# Reading a helix against a strand: a minibinder for a DUF1433 protein

The target is a DUF1433 domain-containing protein from *Bacillus*, and the sequence below may be just one domain of it. The binder is a 92-residue helical miniprotein. Everything here, structures and outcomes alike, was computed by a structure prediction model, and no experiment has checked it.

Target sequence: MKLEFDKNERVKNKEQTLVIEAKNHMEQYIKEGYQSIEQIDFSREYNIDPTGGVEVSGYLNNDRNKKFSGIYDPTNKKIGVAVVDAEEK

Starting design: NNLSPKVKEVVRKMVELIKKLLAEGITGKEGIEIFMANLREELEKLSNEEKKEAIEEVIEELKKEAKKLDGDFRKFIERVRYASAKEAEKVN

A model of the two together, with the target as the first chain:
């Protein structure tokens, strides 16, 4: 049914918007809080937990051994928790 | 940091619990639920100021544990830390 299809497309678009928001906040969080950040590459994988937190992860400075991950809190518009393999400022 | 003995004991218990959950492979939704139930029980023993201190220190100790881990275990710790941060928002 066309209405069911349109609803699925809207949910998918909202989720994509939320993931983009999470990535933008994570990038800013890393650049503001950590030293020697030249490049941030996000993994394709993400997760949205039942409470709405958006999990994102990736790698720093084109180095697969320098990882980051965190959970964006869309209610408060901030990174709730993160682990970043870099030196803090 | 000069945490009170009560706060230190709560932090110690919660770090020990996370290590046990990891060792037993209880790292999904059930693991998060077990951790959070125990955290809430321990917090009932504390003042509101102590609750905030305990949760903040638990989150920091779990960050140290997450840095030692990779994959699904690291993701589990991050989810627990996030749940704990949300619990802290409930404290006055």
């Amino acid at each position: 049914m066309k209405l069911e299809f349109d609803k699925n497309e809207r949910v998918k678009n909202k989720e994509q918007t939320l993931v983009i928001e999470a990535k933008n906040h994570m990038e800013q969080y890393i650049k503001e809080g950590y030293q020697s950040i030249e490049q941030i590459d996000f993994s394709r994988e993400y997760n949205i937990d039942p409470t709405g937190g958006v999990e994102v992860s990736g790698y720093l400075n084109n180095d697969r051994n320098k990882k980051f991950s965190g959970i964006y809190d869309p209610t408060n518009k901030k990174i709730g928790v993160a682990v970043v393999d870099a030196e803090e400022k | 940091n000069n945490l009170s003995p009560k706060v230190k004991e709560v932090v110690r218990k919660m770090v020990e619990l996370i290590k046990k959950l990891l060792a037993e492979g209880i790292t999904g939704k059930e693991g998060i639920e077990i951790f959070m139930a125990n955290l809430r029980e321990e917090l009932e023993k504390l003042s509101n100021e102590e609750k905030k201190e305990a949760i903040e220190e638990v989150i920091e100790e779990l960050k140290k544990e997450a840095k030692k881990l990779d994959g699904d275990f690291r993701k589990f710790i991050e989810r627990v830390r996030y749940a704990s941060a949300k619990e802290a928002e409930k404290v006055n």

In its modelled pose, the starting design leans mostly on helix 4, with help from the end of helix 3. Together they lie across target strands carrying a greasy stripe (I71, V81, V83) bordered by acidic residues (E55, D73, D85, E88).

Binder Y82 sits in the middle, against G53, I71, D73, G80 and V81. Around it, binder R79 pairs with E55, R74 with D85, K86 with D73 and K63 with E88. R81 and E78 lie along the valines. Just before helix 4, binder D70 pairs with the target's own K67, not to be confused with the binder's K67, which rests on V83.

Each variant below carries one mutation and is compared with the baseline, the best design so far. At first, that is the starting design.

## Helix 4 along the valine strand

The first variant is R81->N. In the baseline, R81 lies along V81 and its side chain hydrogen-bonds to the backbone of A82. If R81->N is introduced into the binder, binding to the target is predicted to weaken greatly. N81 still rests on V81, but the hydrogen bond to A82 is gone, as is the salt bridge between K63 and E88. A likely reason is that asparagine is short and polar, so it offers a valine little greasy surface. The baseline stays as it was.

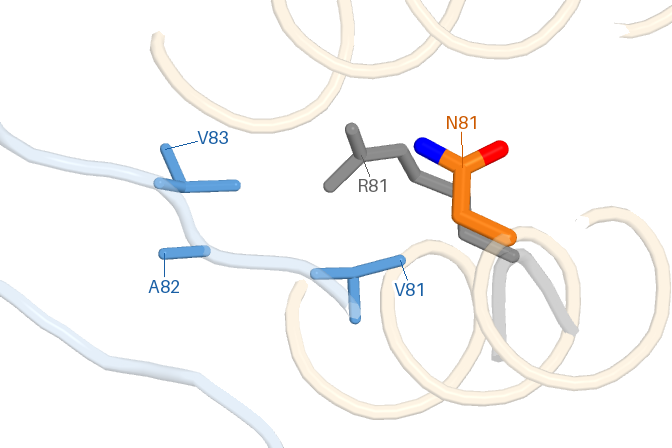
R81->N in close-up, with the old side chain in gray, the new one in orange and target residues V81, A82 and V83 in blue. Throughout, dashed lines are the polar contacts of just the one model drawn; only those that persist from model to model count as bonds in the text.

Next is R74->Y, one helical stretch earlier. R74 rests on V83 and forms a salt bridge with D85. Predicted result for R74->Y against the baseline: far worse. Y74 turns to S69 instead, packing there and hydrogen-bonding to it, while contacts made by D70, E78 and R81 also drop out. Tyrosine has no positive charge to offer D85, which probably accounts for part of the loss. The baseline is unchanged.

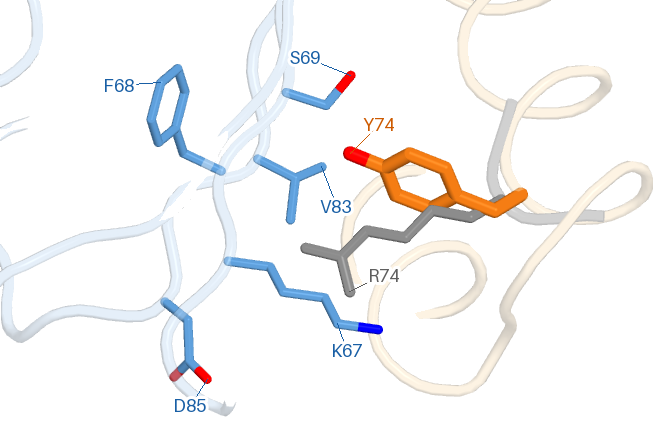
R74->Y in close-up, near target residues K67, F68, S69, V83 and D85.

## Helix 1, away from the contact surface

V7->A moves to helix 1, where V7 has no steady contact with the target. When V7->A is introduced into the baseline, predicted binding to the target is left essentially unchanged. A7 makes no steady contact either. The simplest inference is that trimming a side chain this far from the interface leaves the interface alone. The mutation is not carried forward.

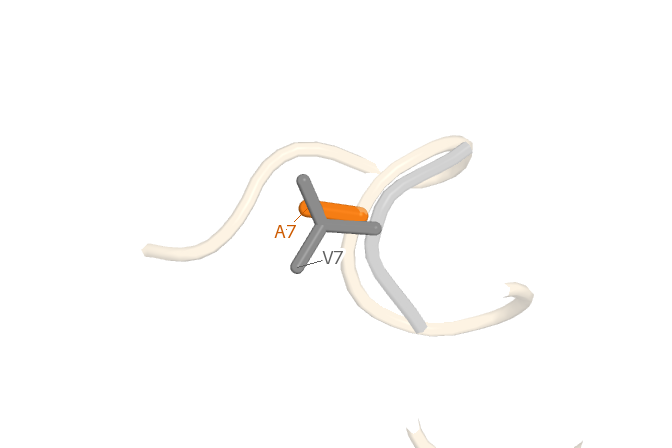
V7->A in close-up, with no target residue near enough to be drawn.

## The charged edges and the central tyrosine

The variant R79->N returns to helix 4. R79 packs against E55 and forms a salt bridge with it. With R79->N, the predicted hold of the binder on the target loosens greatly. N79 has only loose contact with E55 and I71, and the whole pose shifts. Binder K75 picks up a salt bridge with E55, but K63 loses E88 and D70 loses target K67. Asparagine is neutral and shorter than arginine, so it cannot replace the charge pairing at E55. The baseline stands.

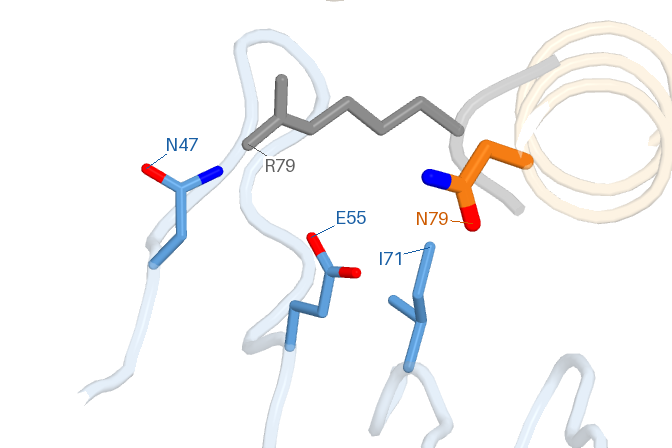
R79->N in close-up, near target residues N47, E55 and I71.

K86->E reverses a charge further along the helix, where K86 forms a salt bridge with D73. If K86->E is tested, the prediction is that it should come out far behind the baseline. The model does not settle on a reliable placement for this variant, so there are no new contacts to interpret. Still, a glutamate facing an aspartate would be expected to repel it. The mutation is dropped.

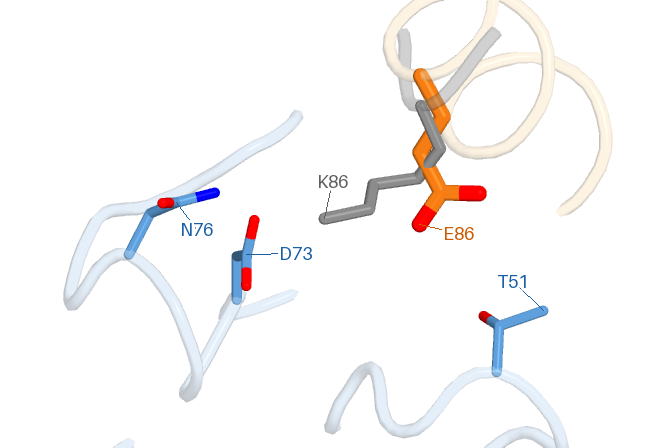
K86->E in close-up, near target residues T51, D73 and N76.

Y82->M changes the central residue, the tyrosine that touches G53, I71, D73, G80 and V81. If Y82->M is introduced into the binder, binding to the target is predicted to weaken greatly. Here too the model gives no dependable pose, so the contacts cannot explain the drop. Methionine is greasy but lacks the tyrosine's aromatic ring and hydroxyl, and losing them is a plausible cause. The baseline keeps Y82.

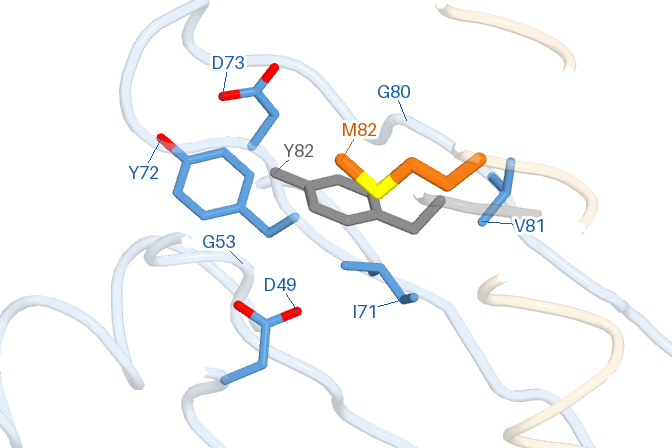
Y82->M in close-up, near target residues D49, G53, I71, Y72, D73, G80 and V81.

## The middle turns of helix 4

R81->M revisits the position beside V81, where the baseline's arginine also bonds to the backbone of A82. Predicted result for R81->M against the baseline: better. M81 packs on both V81 and V83, and A66 on helix 3 now packs on V83 as well. D70 loses its packing on target K67, and the hydrogen bond to A82 is gone. That same bond was lost with asparagine, so its absence alone does not decide the outcome. A long, greasy side chain probably suits the two valines better. R81->M is carried forward into the new baseline.

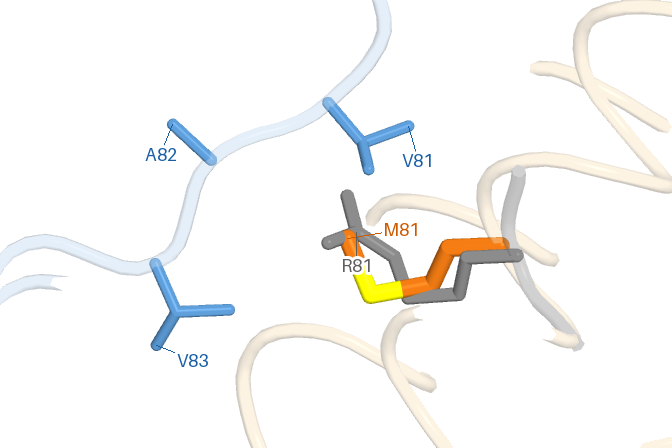
R81->M in close-up, near target residues V81, A82 and V83.

On this new baseline, Y82->L tries another greasy residue in place of the tyrosine, which still touches G53, I71, D73, G80 and V81. When Y82->L is introduced into the baseline, binding to the target is predicted to be greatly weakened. L82 keeps I71, G80 and V81 but loses G53 and D73. R74 gains hydrogen bonds to S69 and the backbone of V83, while R79 no longer packs on E55 and K86 loses its salt bridge with D73. Leucine is smaller than tyrosine and has no ring, so it probably fills the site less well. The baseline is unchanged.

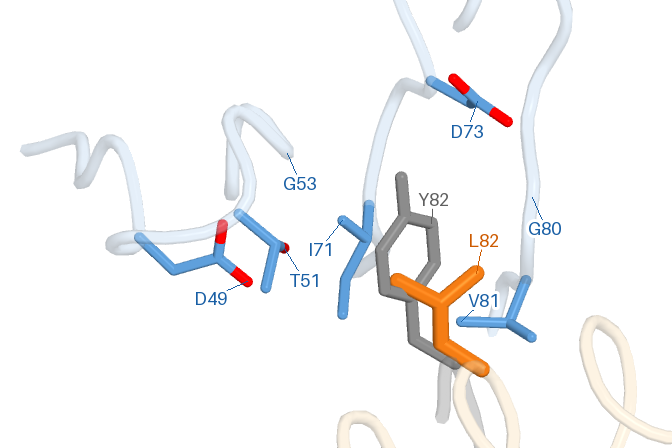
Y82->L in close-up, near target residues D49, T51, G53, I71, D73, G80 and V81.

A85->L lies one turn further on, where A85 has only glancing contact with G80 and V81. With A85->L, the predicted hold of the binder on the target tightens. L85 now packs firmly on G80. The larger greasy side chain likely covers surface that alanine is too small to reach. A85->L joins R81->M in the baseline.

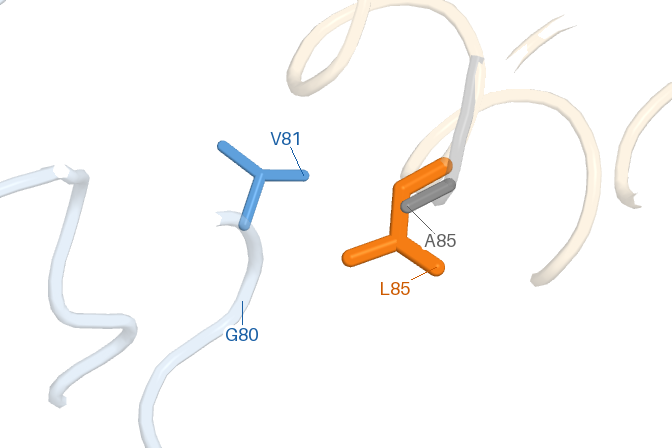
A85->L in close-up, near target residues G80 and V81.

## The end of helix 4, around D73

E89->A tests a residue with mixed contacts: E89 hydrogen-bonds to N76 but also sits near D73, which carries the same negative charge. If E89->A is tested, the prediction is that it should come out behind the baseline. A89 has no steady contact with the target, and K86 loses its salt bridge with D73. Alanine cannot make the polar contact with N76, and that loss seems to outweigh any relief from the like charges. The baseline keeps E89.

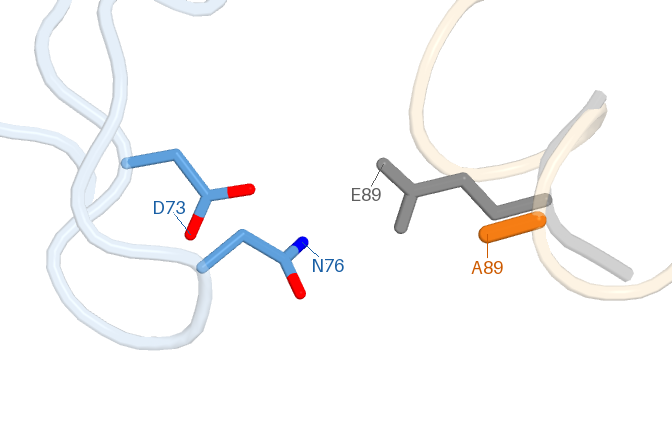
E89->A in close-up, near target residues D73 and N76.

K86->R keeps the positive charge at the position that pairs with D73. If K86->R is introduced into the binder, binding to the target is predicted to weaken. R86 only grazes T51, and the salt bridge with D73 is gone. Positive charge alone is evidently not enough here; arginine's bulkier head group may fit less well. The baseline keeps K86.

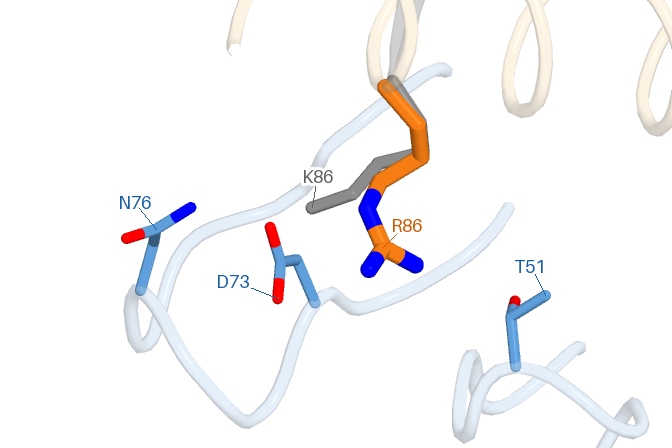
K86->R in close-up, near target residues T51, D73 and N76.

K86->Q removes the charge at that same lysine, and with it the means of pairing with D73. Predicted result for K86->Q against the baseline: worse. Q86, like the arginine, has only loose contact with T51. A neutral side chain cannot form a salt bridge with D73, which is the likeliest reason. The mutation is not kept.

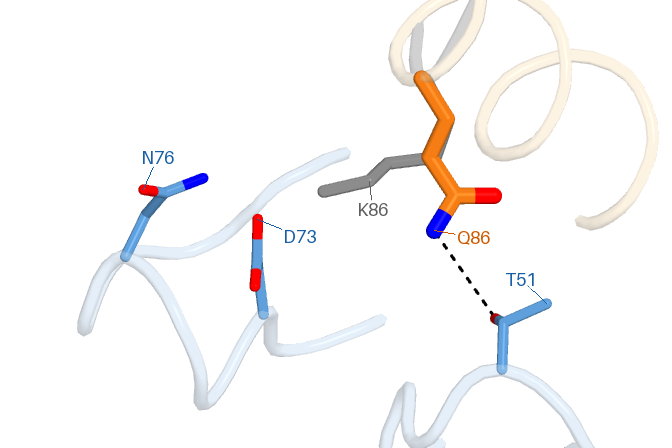
K86->Q in close-up, near target residues T51, D73 and N76.

## Helix 3, the centre and V83

A66->S makes a small change on helix 3, where A66 packs on V83. When A66->S is introduced into the baseline, binding to the target is predicted to be weakened. S66 touches V83 only loosely, and R74 loses its packing there too. Serine is close to alanine in size but adds a polar hydroxyl, which probably suits a greasy valine less. A66 stays in the baseline.

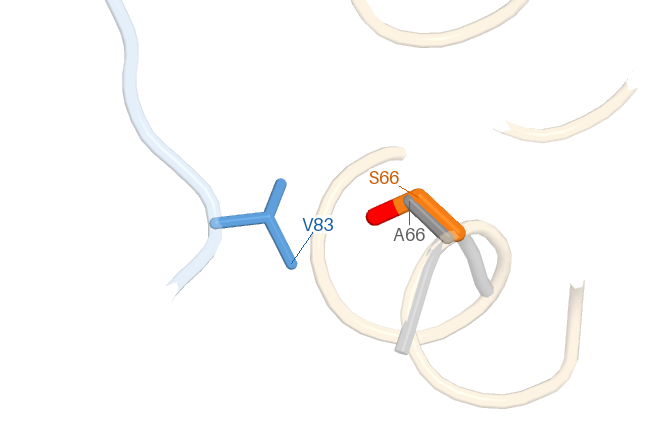
A66->S in close-up, near target residue V83.

Y82->D puts a small acidic residue at the centre, replacing the tyrosine and its contacts with G53, I71, D73, G80 and V81. With Y82->D, the predicted hold of the binder on the target loosens greatly. D82 still packs on I71 but sits near the like-charged D49. L85 gains V81 and K86 gains a hydrogen bond to T51, while K86 loses D73 and E89 loses N76. Aspartate brings negative charge to an already acidic area and has no ring to cover the greasy patch. The baseline stands.

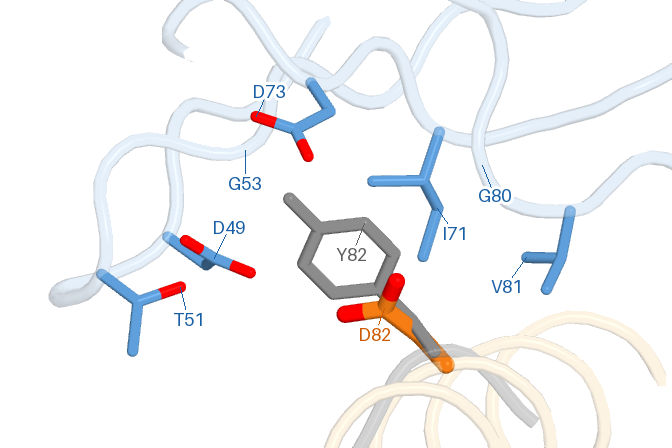
Y82->D in close-up, near target residues D49, T51, G53, I71, D73, G80 and V81.

K67->R, on the binder's helix 3, alters a lysine that packs on V83. If K67->R is tested, the prediction is that it should come out about level with the baseline. R67 keeps V83 and adds a salt bridge with D85. The extra pairing brings no clear gain, perhaps because R74 already pairs with D85. The mutation is not carried forward.

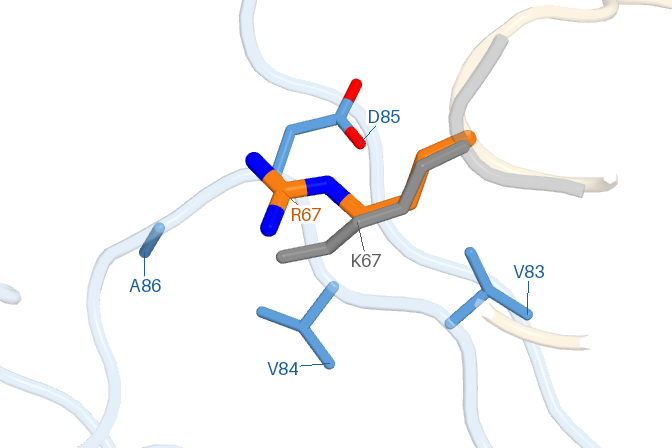
K67->R in close-up, near target residues V83, V84, D85 and A86.

## Where helices 3 and 4 flank the strand

E78->V changes a helix 4 residue that, in the current baseline, hydrogen-bonds to S69 and packs on S69 and V83. If E78->V is introduced into the binder, binding to the target is predicted to improve. V78 packs on G70, I71 and V83. Y82 gains D49 but gives up G80, and binder K67 no longer packs on V83. A greasy side chain probably suits I71 and V83 better than a charged one, even at the cost of the bond to S69. E78->V enters the baseline with R81->M and A85->L.

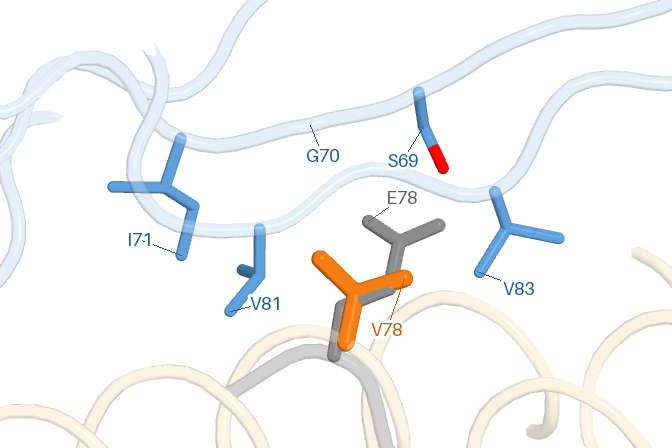
E78->V in close-up, near target residues S69, G70, I71, V81 and V83.

R79->P returns to the arginine that packs on E55 and pairs with it. Predicted result for R79->P against the baseline: worse. P79 has only faint contact with E55 and I71, and D70 loses target K67. Like asparagine, proline cannot form the salt bridge with E55; it also tends to disrupt helices. The baseline keeps R79.

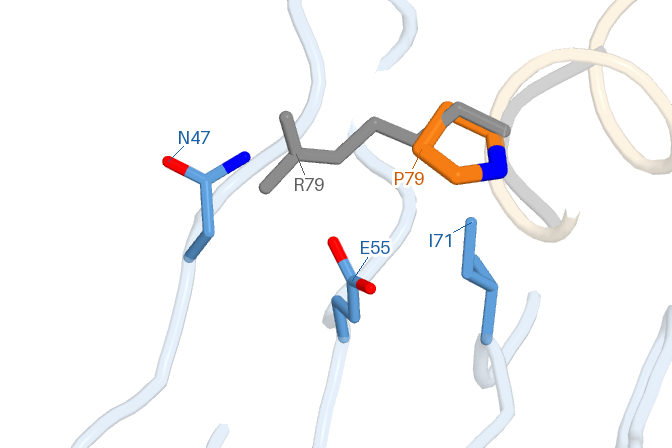
R79->P in close-up, near target residues N47, E55 and I71.

K63->F, on helix 3, replaces a lysine that by now has only loose contact with A82, V83 and E88. When K63->F is introduced into the baseline, predicted binding to the target is left essentially unchanged. F63 packs on V83, yet this brings no clear benefit. The contacts do not say why, though other binder residues already cover that valine. The mutation is not adopted.

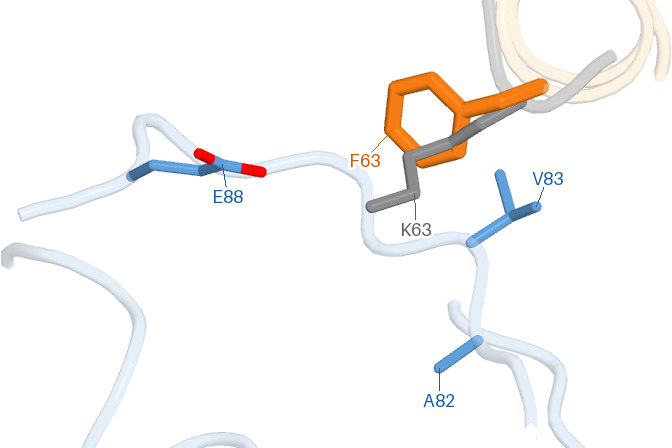
K63->F in close-up, near target residues A82, V83 and E88.

## The best design

The overall best design carries R81->M, A85->L and E78->V, and is predicted to bind far better than the starting design. The model is confident of its interface.

Final design: NNLSPKVKEVVRKMVELIKKLLAEGITGKEGIEIFMANLREELEKLSNEEKKEAIEEVIEELKKEAKKLDGDFRKFIVRVMYASLKEAEKVN

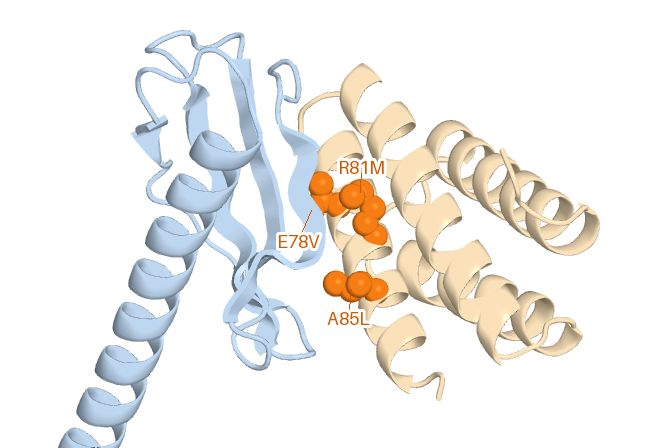
The whole final complex, with the target in pale blue, the binder in pale orange and the side chains that differ from the start as orange spheres.

## What this target wants from a binder

The predictions favor a helix with a greasy face over the strands and well-placed charges at its edges. Along I71, G80, V81 and V83, they favor valine at 78, methionine at 81 and leucine at 85, with a small, nonpolar alanine at 66. Polar replacements at 81 and 66 come out worse.

Position 82 wants tyrosine. Methionine, leucine and aspartate all fall far behind, so neither greasiness nor polarity alone appears to be enough.

At the rim, the predictions favor arginine at 79 for E55 and arginine at 74 for D85, although only tyrosine was tried in its place at 74. Position 86 wants lysine specifically: arginine and glutamine are worse, and glutamate is far worse. Glutamate at 89 is worth keeping for N76 despite its closeness to D73, at least in comparison with alanine.

The things to avoid are acidic residues at 82 and 86, near D49 and D73, and the loss of the partner for E55. Positions 7, 63 and 67 look tolerant of the single changes tried there. An added contact is no guarantee of a gain: at 63 and 67, new contacts left the prediction about where it was.